Researcher: The target is a THD domain-containing protein from a teleost fish, possibly just one domain of it: MLSSAASALLNVVLYSQVLFKSPSTVMGYIIQSWGSTNPETASTELLRCLQEMPDETPANSCYTAGIVQLHQGDELELVIPYRPQALVSMDADSTFFGVLQLN

The starting binder is a nanobody: EVQLVESGGGQVETGGSLRLSCQASGSTSSISYYAWFRQRPGKEREFVATIETFLGLPTYGSSVKGRFTISRDNAKSTVYLQMNSLKPEDTAVYYCYAYRRGRSSWGQGTQVTVSS

In silico complex, binder last:
């Protein structure tokens, strides 16, 4: 696998927000990467966001951003691991994911 | 791929306790979360509990909160469901679930029967 060692390193700004509408719990998500060359590779956790949900008004947004280092061809995944049936607002102003390459 | 095998099901009287186990194997690195679901007779599969692998924080369905406890043993790739104060309406096939890299994996299920 000589070609996999030649992948370029990228400095990337990641930013994301999820608006949760789930009552009385902790909600959140992680952003992780997967290498492009081996499907059995473990993921790398890049960012995470956690929020306590209000008891009486069960809505809260969870925003995070950071600069991360990736290899060209890596996959990014936003995962909501707390409740598979969590209610999320899919309005683009409420829930979004952005990537900005710096180099 | 992730393979999941449940065990620990059986028959128990109302008010009793039972502990289910789920052994994960295969590509178990970076599983984002595990969950338990159940299918009661004549009903659709419903959420019971979940545990994410980062902080180990659990979340429960309203019908089981306070009675059931989900936990994980990292070293054994095993997830547990401790079921206390069991009721006849808890009778169901219980399924272990794992999510990894955009893919869901399900166990074959274990029967729990709570007699009155």

How does it sit?

Modeller: Every structure and outcome here is computed, not measured. Numbering runs sequentially along each chain, without an antibody scheme.

In CDR1, Ser27 hydrogen-bonds to target Glu40, Ser30 nestles against target Trp34, Ala42 and Ser43, and Tyr33 meets target Pro81. CDR2 touches target Arg48, Leu50, Pro81 and Tyr82, while framework Phe47 reaches target Pro84. CDR3 lies along target Trp34, Glu77 and Val79, and its Arg101 forms a salt bridge with target Glu75.

Researcher: Take serine 29 to alanine with serine 32 to asparagine, both in CDR1. Ser29 grazes target Glu40 and Ala42, and Ser32 grazes target Gln32 and Val79. Does this variant bind less well than the start?

Modeller: No, it is predicted to bind better, and both edits are kept. Ala29 rests on target Ala42, while Asn32 hydrogen-bonds to target Gln32 and leans on Val79. Either edit could be responsible.

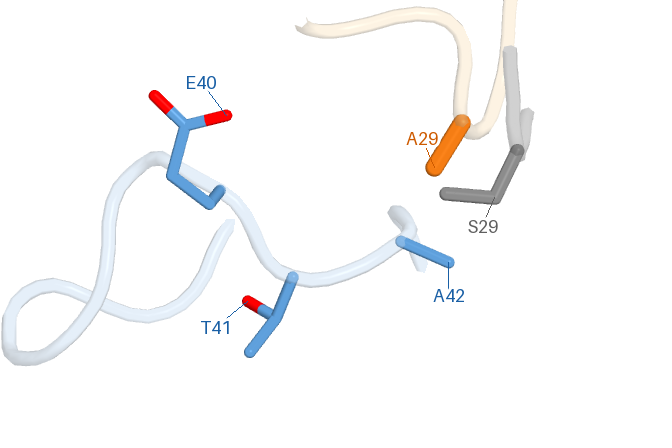
Serine 29 to alanine beside target Glu40, Thr41 and Ala42, with the old side chain gray, the new one orange and target residues blue. In every panel, a dashed line is a polar contact in that particular model; only those that persist from model to model count as bonds in the text.

Researcher: In CDR3, the backbone of Gly102 hydrogen-bonds to target Glu77. After glycine 102 to arginine, does the binder attach better?

Modeller: No, far less well in the prediction, with no reliable placement. Arginine might seem a good partner for glutamate, but the backbone bond may depend on glycine's small size or flexibility.

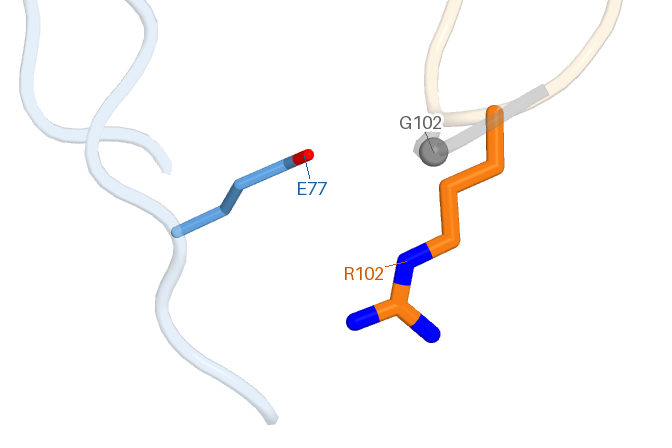
Glycine 102 to arginine, with target Glu77.

Researcher: Ala29 rests on target Ala42. How does alanine 29 to phenylalanine stack up against the best design so far?

Modeller: Far behind on predicted binding. Phe29 still meets target Ala42, and binder Leu57 picks up target Val26. The contacts don't explain the drop, though the ring may be too bulky here.

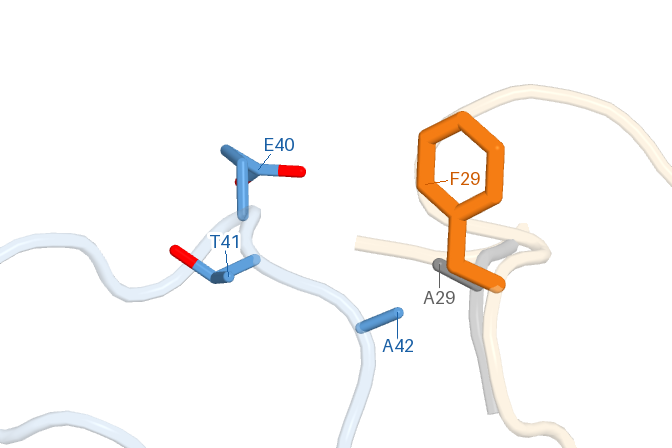
Alanine 29 to phenylalanine, near target Glu40, Thr41 and Ala42.

Researcher: Consider threonine 59 to valine with arginine 101 to leucine. Thr59, in CDR2, hydrogen-bonds to target Arg83 and touches Pro84. Arg101 lies against target Trp34 and pairs with Glu75. Do these edits reduce affinity?

Modeller: Yes, predicted affinity falls sharply, and the docking becomes uncertain. Valine lacks the hydroxyl and leucine the charge, so either lost polar interaction could matter.

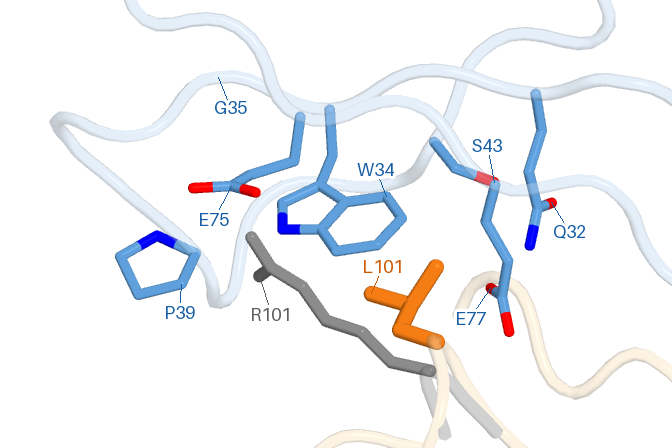
Arginine 101 to leucine, with target residues including Trp34, Glu75 and Glu77.

Researcher: In CDR2, Thr50 brushes target Tyr82 and Arg83. Phe54 contacts target Ile30, Arg48 and Pro81, with a backbone hydrogen bond to Arg48. Would threonine 50 to glutamine with phenylalanine 54 to glutamate lose grip?

Modeller: Yes, its predicted grip loosens greatly, and no dependable pose emerges. Glutamate probably suits that largely nonpolar patch poorly despite target Arg48, but the longer glutamine may share the blame.

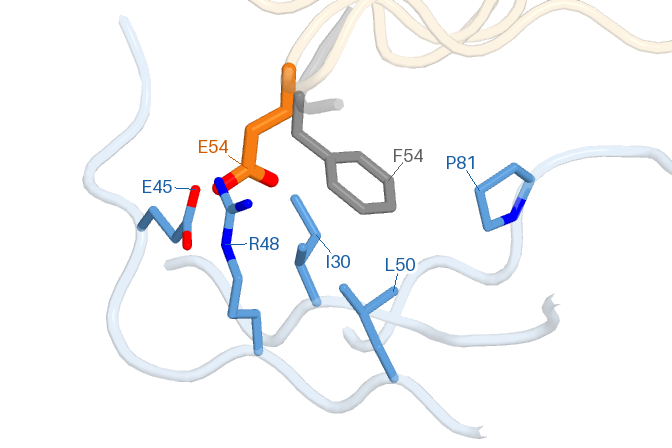
Phenylalanine 54 to glutamate, with the variant laid onto the earlier design's pose near target Ile30, Arg48, Leu50 and Pro81.

Researcher: What happens to binding with arginine 101 to tyrosine alone, at the contact with target Trp34 and Glu75?

Modeller: It is predicted to get much weaker, with no settled placement. A ring could lie against tryptophan but cannot form the salt bridge, which suggests the charge matters.

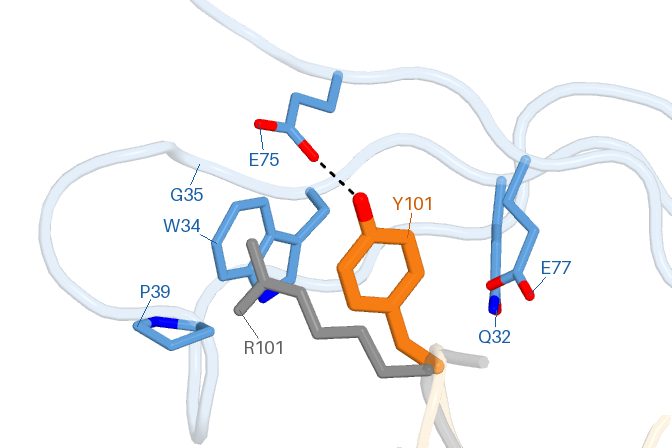
Arginine 101 to tyrosine, with target residues including Trp34 and Glu75.

Researcher: Leu55 in CDR2 touches target Leu50. Tyr99 in CDR3 hydrogen-bonds to target Glu77 and covers Val79. Does leucine 55 to valine with tyrosine 99 to serine bind less well?

Modeller: Yes, far less well by prediction, and its position is unclear. Serine probably cannot span both of tyrosine's partners, though the valine's effect can't be separated out.

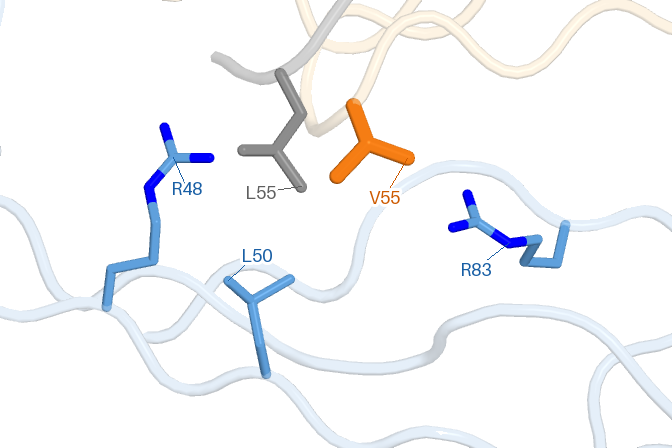
Leucine 55 to valine, near target Arg48, Leu50 and Arg83.

Researcher: Glu52 in CDR2 touches target Pro81 and forms a salt bridge with Arg83. After glutamate 52 to aspartate, does the binder attach better?

Modeller: Yes, it is predicted to attach better, and this becomes the best design so far. Asp52 keeps both contacts. Its shorter side chain may hold the charge in place with less freedom to lose.

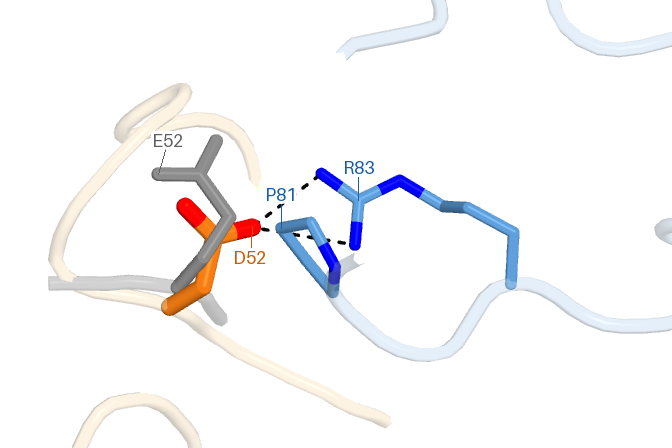
Glutamate 52 to aspartate, with target Pro81 and Arg83.

Researcher: With Asp52 in place, Gly102 still bonds through its backbone to target Glu77. How does glycine 102 to arginine compare now?

Modeller: Far behind in the prediction. Arg102 keeps the backbone bond and lies against target Glu77 but forms no salt bridge, and binder Phe54 loses target Leu50. Accommodating the side chain may shift the binder.

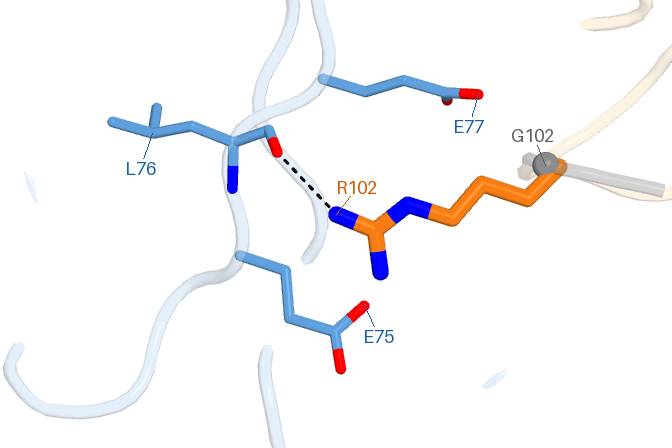
Glycine 102 to arginine, beside target Glu75, Leu76 and Glu77.

Researcher: Tyr33 in CDR1 lies against target Pro81 and Tyr82. Does tyrosine 33 to isoleucine reduce affinity?

Modeller: Yes, greatly, as modelled. Ile33 ends up on a different patch, target Ala65, Gly66 and Ile67, while binder Asn32, Phe37 and Phe54 lose target Val79, Tyr82 and Arg48 respectively. The tyrosine ring seems to help fix where the binder sits.

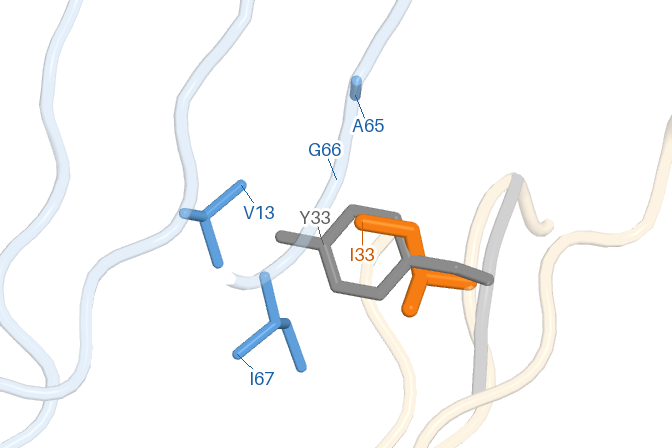
Tyrosine 33 to isoleucine, with the old binder laid onto the new pose near target Val13, Ala65, Gly66 and Ile67.

Researcher: Would tyrosine 33 to tryptophan with arginine 101 to isoleucine lose grip? Tyr33 meets target Pro81 and Tyr82, and Arg101 holds target Trp34, Glu75 and the Ser36 backbone.

Modeller: Yes, the computed grip is far looser, without a trustworthy pose. Losing the arginine could be enough, so this says little about tryptophan.

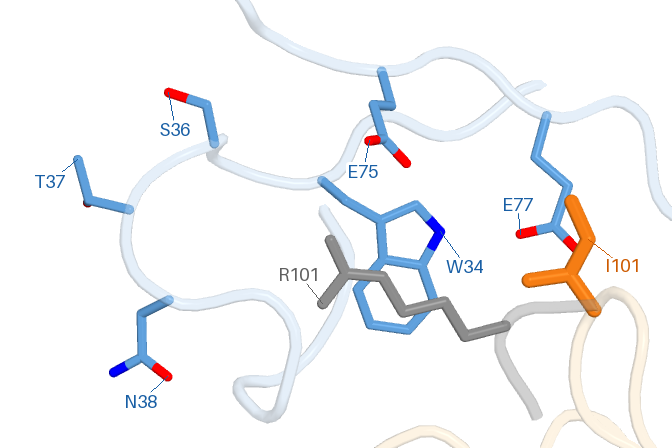
Arginine 101 to isoleucine, with target residues including Trp34, Ser36 and Glu75.

Researcher: What happens with alanine 29 to isoleucine, where the alanine meets target Ala42?

Modeller: Predicted binding gets much weaker. Ile29 keeps that contact and binder Arg101 gains a bond to the target's Pro39 backbone, but binder Phe54 leaves target Leu50. Extra bulk here may nudge the whole binder.

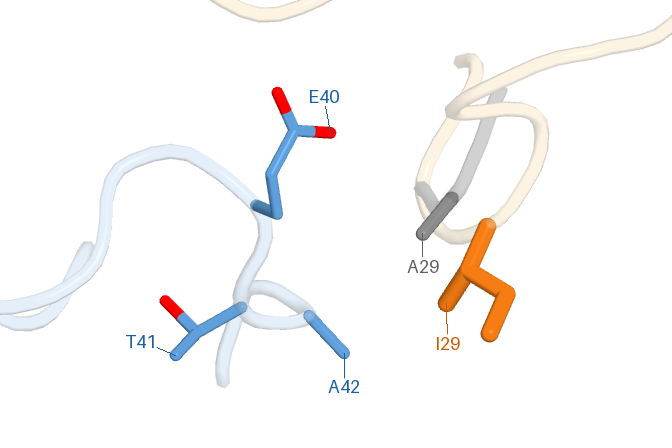
Alanine 29 to isoleucine, near target Glu40, Thr41 and Ala42.

Researcher: Ser30 touches target Trp34 and Ala42 and hydrogen-bonds to both the backbone and side chain of target Ser43. Does serine 30 to methionine bind less well?

Modeller: Yes, far less well in the model, which cannot place it with confidence. Methionine has no hydroxyl and is probably too long for this niche.

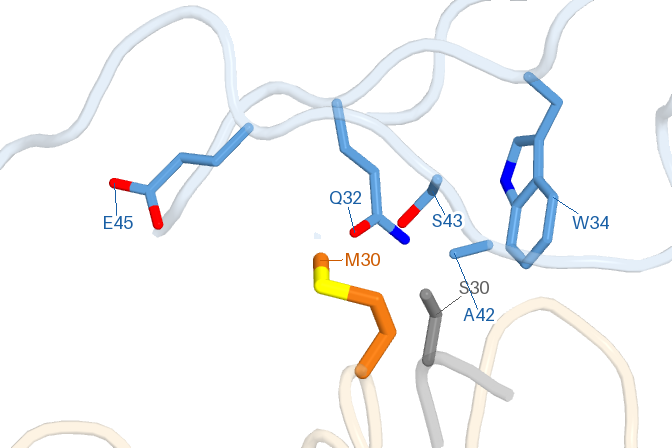
Serine 30 to methionine, with target residues including Trp34, Ala42 and Ser43.

Researcher: After glycine 102 to glutamate, at the backbone bond to target Glu77, does the binder attach better?

Modeller: No, it is expected to attach far less well. Glu102 makes no lasting contact, and binder Phe37, Phe54 and Tyr99 lose target Tyr82, Leu50 and Val79 respectively. Like charges may repel, but arginine also fares badly, so room is the likelier common problem.

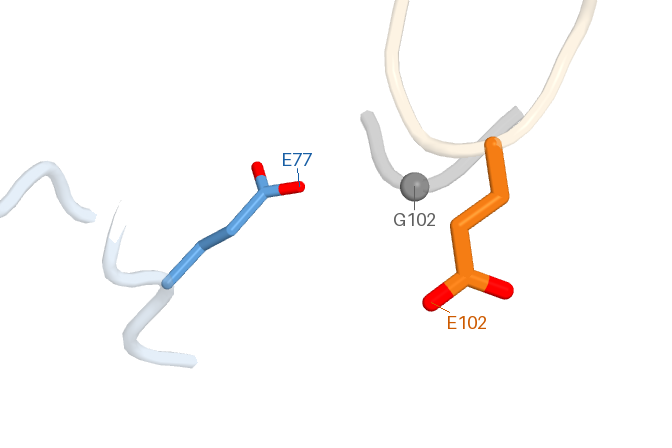
Glycine 102 to glutamate, with target Glu77.

Researcher: Leu57 in CDR2 only skims target Arg83. How does leucine 57 to isoleucine stack up?

Modeller: Roughly level in predicted binding, so Leu57 stays. Ile57 reaches target Val26 while binder Phe54 loses target Leu50, perhaps an even trade.

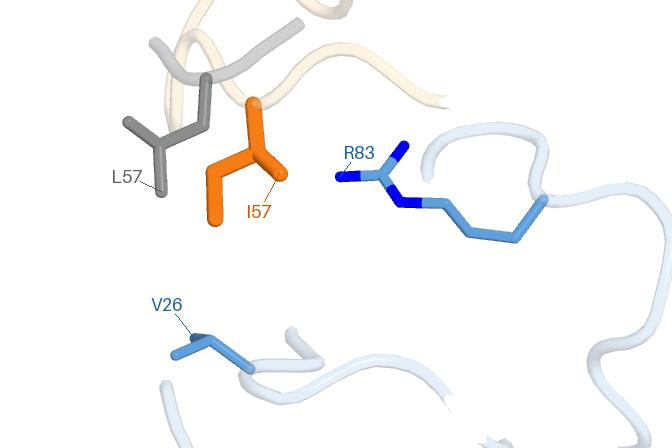
Leucine 57 to isoleucine, with target Val26 and Arg83.

Researcher: Does arginine 101 to asparagine reduce affinity? The arginine engages target Trp34, Glu75 and the Ser36 backbone.

Modeller: Yes, predicted affinity drops a long way. Asn101 keeps target Trp34 and bonds to target Ser43 and the Pro39 and Thr41 backbones, while binder Glu1 and Arg100 gain target Glu40. But the salt bridge is gone, binder Ala29 loses target Ala42, and binder Ser30 loses target Trp34 and a bond to Ser43. The new hydrogen bonds apparently don't compensate.

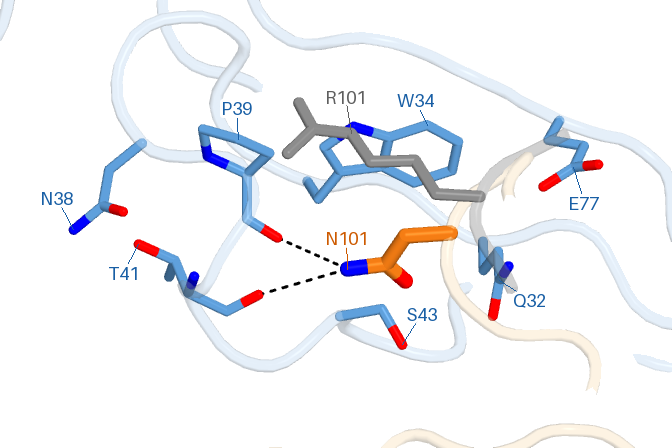
Arginine 101 to asparagine, with target residues including Trp34, Pro39, Thr41 and Ser43.

Researcher: Leu55 rests against target Leu50. Would leucine 55 to proline lose grip?

Modeller: No, its predicted grip tightens, making it the best design so far. Pro55 keeps target Leu50. Binder Phe54 gains target Cys49 while giving up Pro81 and its backbone bond to Arg48, and binder Thr50 leaves target Tyr82. Proline may stiffen the loop in a shape that seats the neighboring ring better.

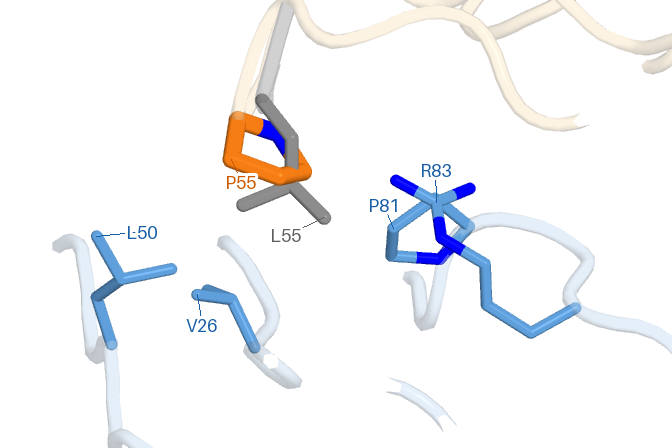
Leucine 55 to proline, near target Val26, Leu50, Pro81 and Arg83.

Researcher: Ala29 touches target Ala42, and Phe54 now spans target Gly28 to Ile30 and Arg48 to Leu50. What happens with alanine 29 to leucine plus phenylalanine 54 to tryptophan?

Modeller: Binding is predicted to get weaker. Leu29 still meets target Ala42, and Trp54 covers the same strands except for target Cys49. Bulk at binder position 29 is a plausible cause, though tryptophan may contribute.

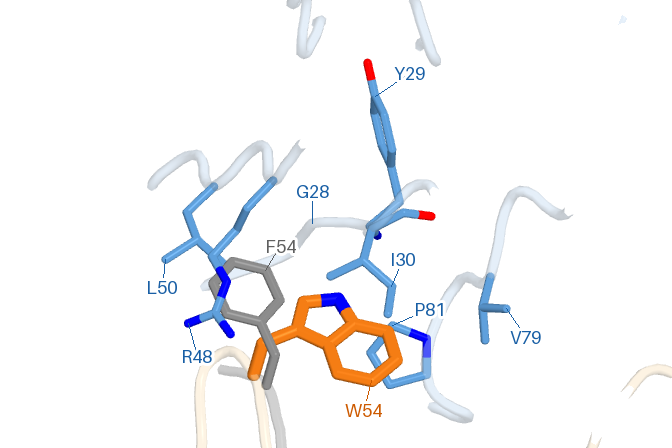
Phenylalanine 54 to tryptophan, with target residues including Gly28, Tyr29, Ile30, Arg48 and Leu50.

Researcher: Arg101 lies on target Trp34, bonds to the Gly35 backbone and pairs with Glu75. Does arginine 101 to phenylalanine bind less well?

Modeller: Yes, it is predicted to bind far less well, with no convincing pose. As with tyrosine, a ring seems no substitute for a long, positively charged side chain.

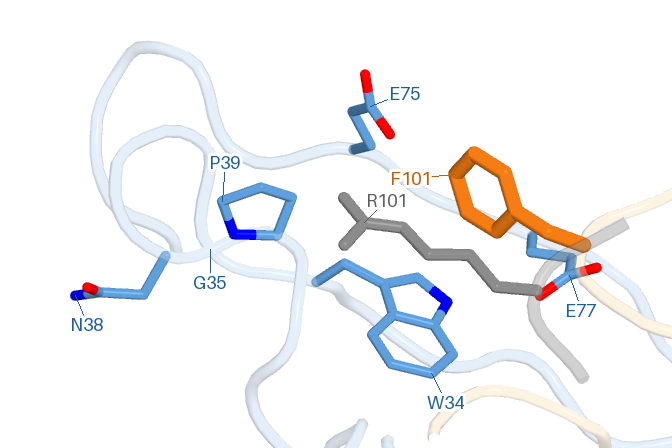
Arginine 101 to phenylalanine, with target residues including Trp34, Gly35 and Glu75.

Researcher: Which design is best overall?

Modeller: The one combining serine 29 to alanine, serine 32 to asparagine, glutamate 52 to aspartate and leucine 55 to proline. It is predicted to bind far better than the start, with a confidently modelled interface.

Its sequence is: EVQLVESGGGQVETGGSLRLSCQASGSTASINYYAWFRQRPGKEREFVATIDTFPGLPTYGSSVKGRFTISRDNAKSTVYLQMNSLKPEDTAVYYCYAYRRGRSSWGQGTQVTVSS

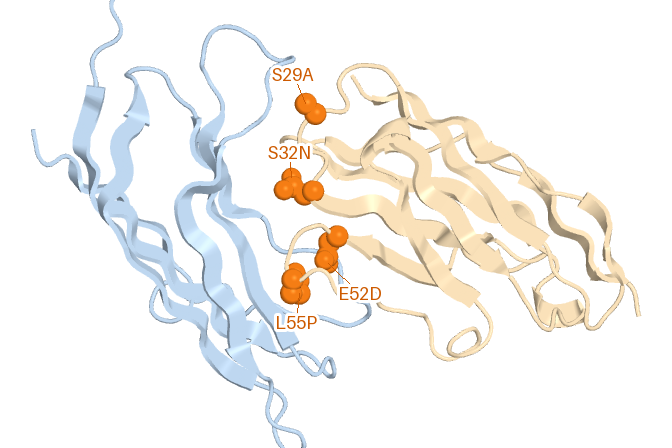
The whole final complex, with the target pale blue, the binder pale orange and side chains that differ from the start as orange spheres.

Researcher: What does this target want from a binder?

Modeller: The predictions favor a long positive side chain, Arg101, across target Trp34 to Glu75, and a short negative one, Asp52, at target Arg83. They favor small residues in close quarters: Ala29 at target Ala42, Ser30 with its hydroxyl at target Ser43, and Gly102 with its backbone at target Glu77. Binder Tyr33 supplies a ring for target Pro81 and Tyr82, and Pro55 a rigid, nonpolar contact for target Leu50.

Binder Phe54 covers the strands around target Ile30 and Leu50, and binder Asn32, Thr59 and Tyr99 hydrogen-bond to target Gln32, Arg83 and Glu77 respectively. These look worth keeping, though each changes only in paired edits.

The predictions argue against bulk at binder positions 29, 30 and 102, losing the ring at 33, and any uncharged replacement at 101, even one that brings new contacts.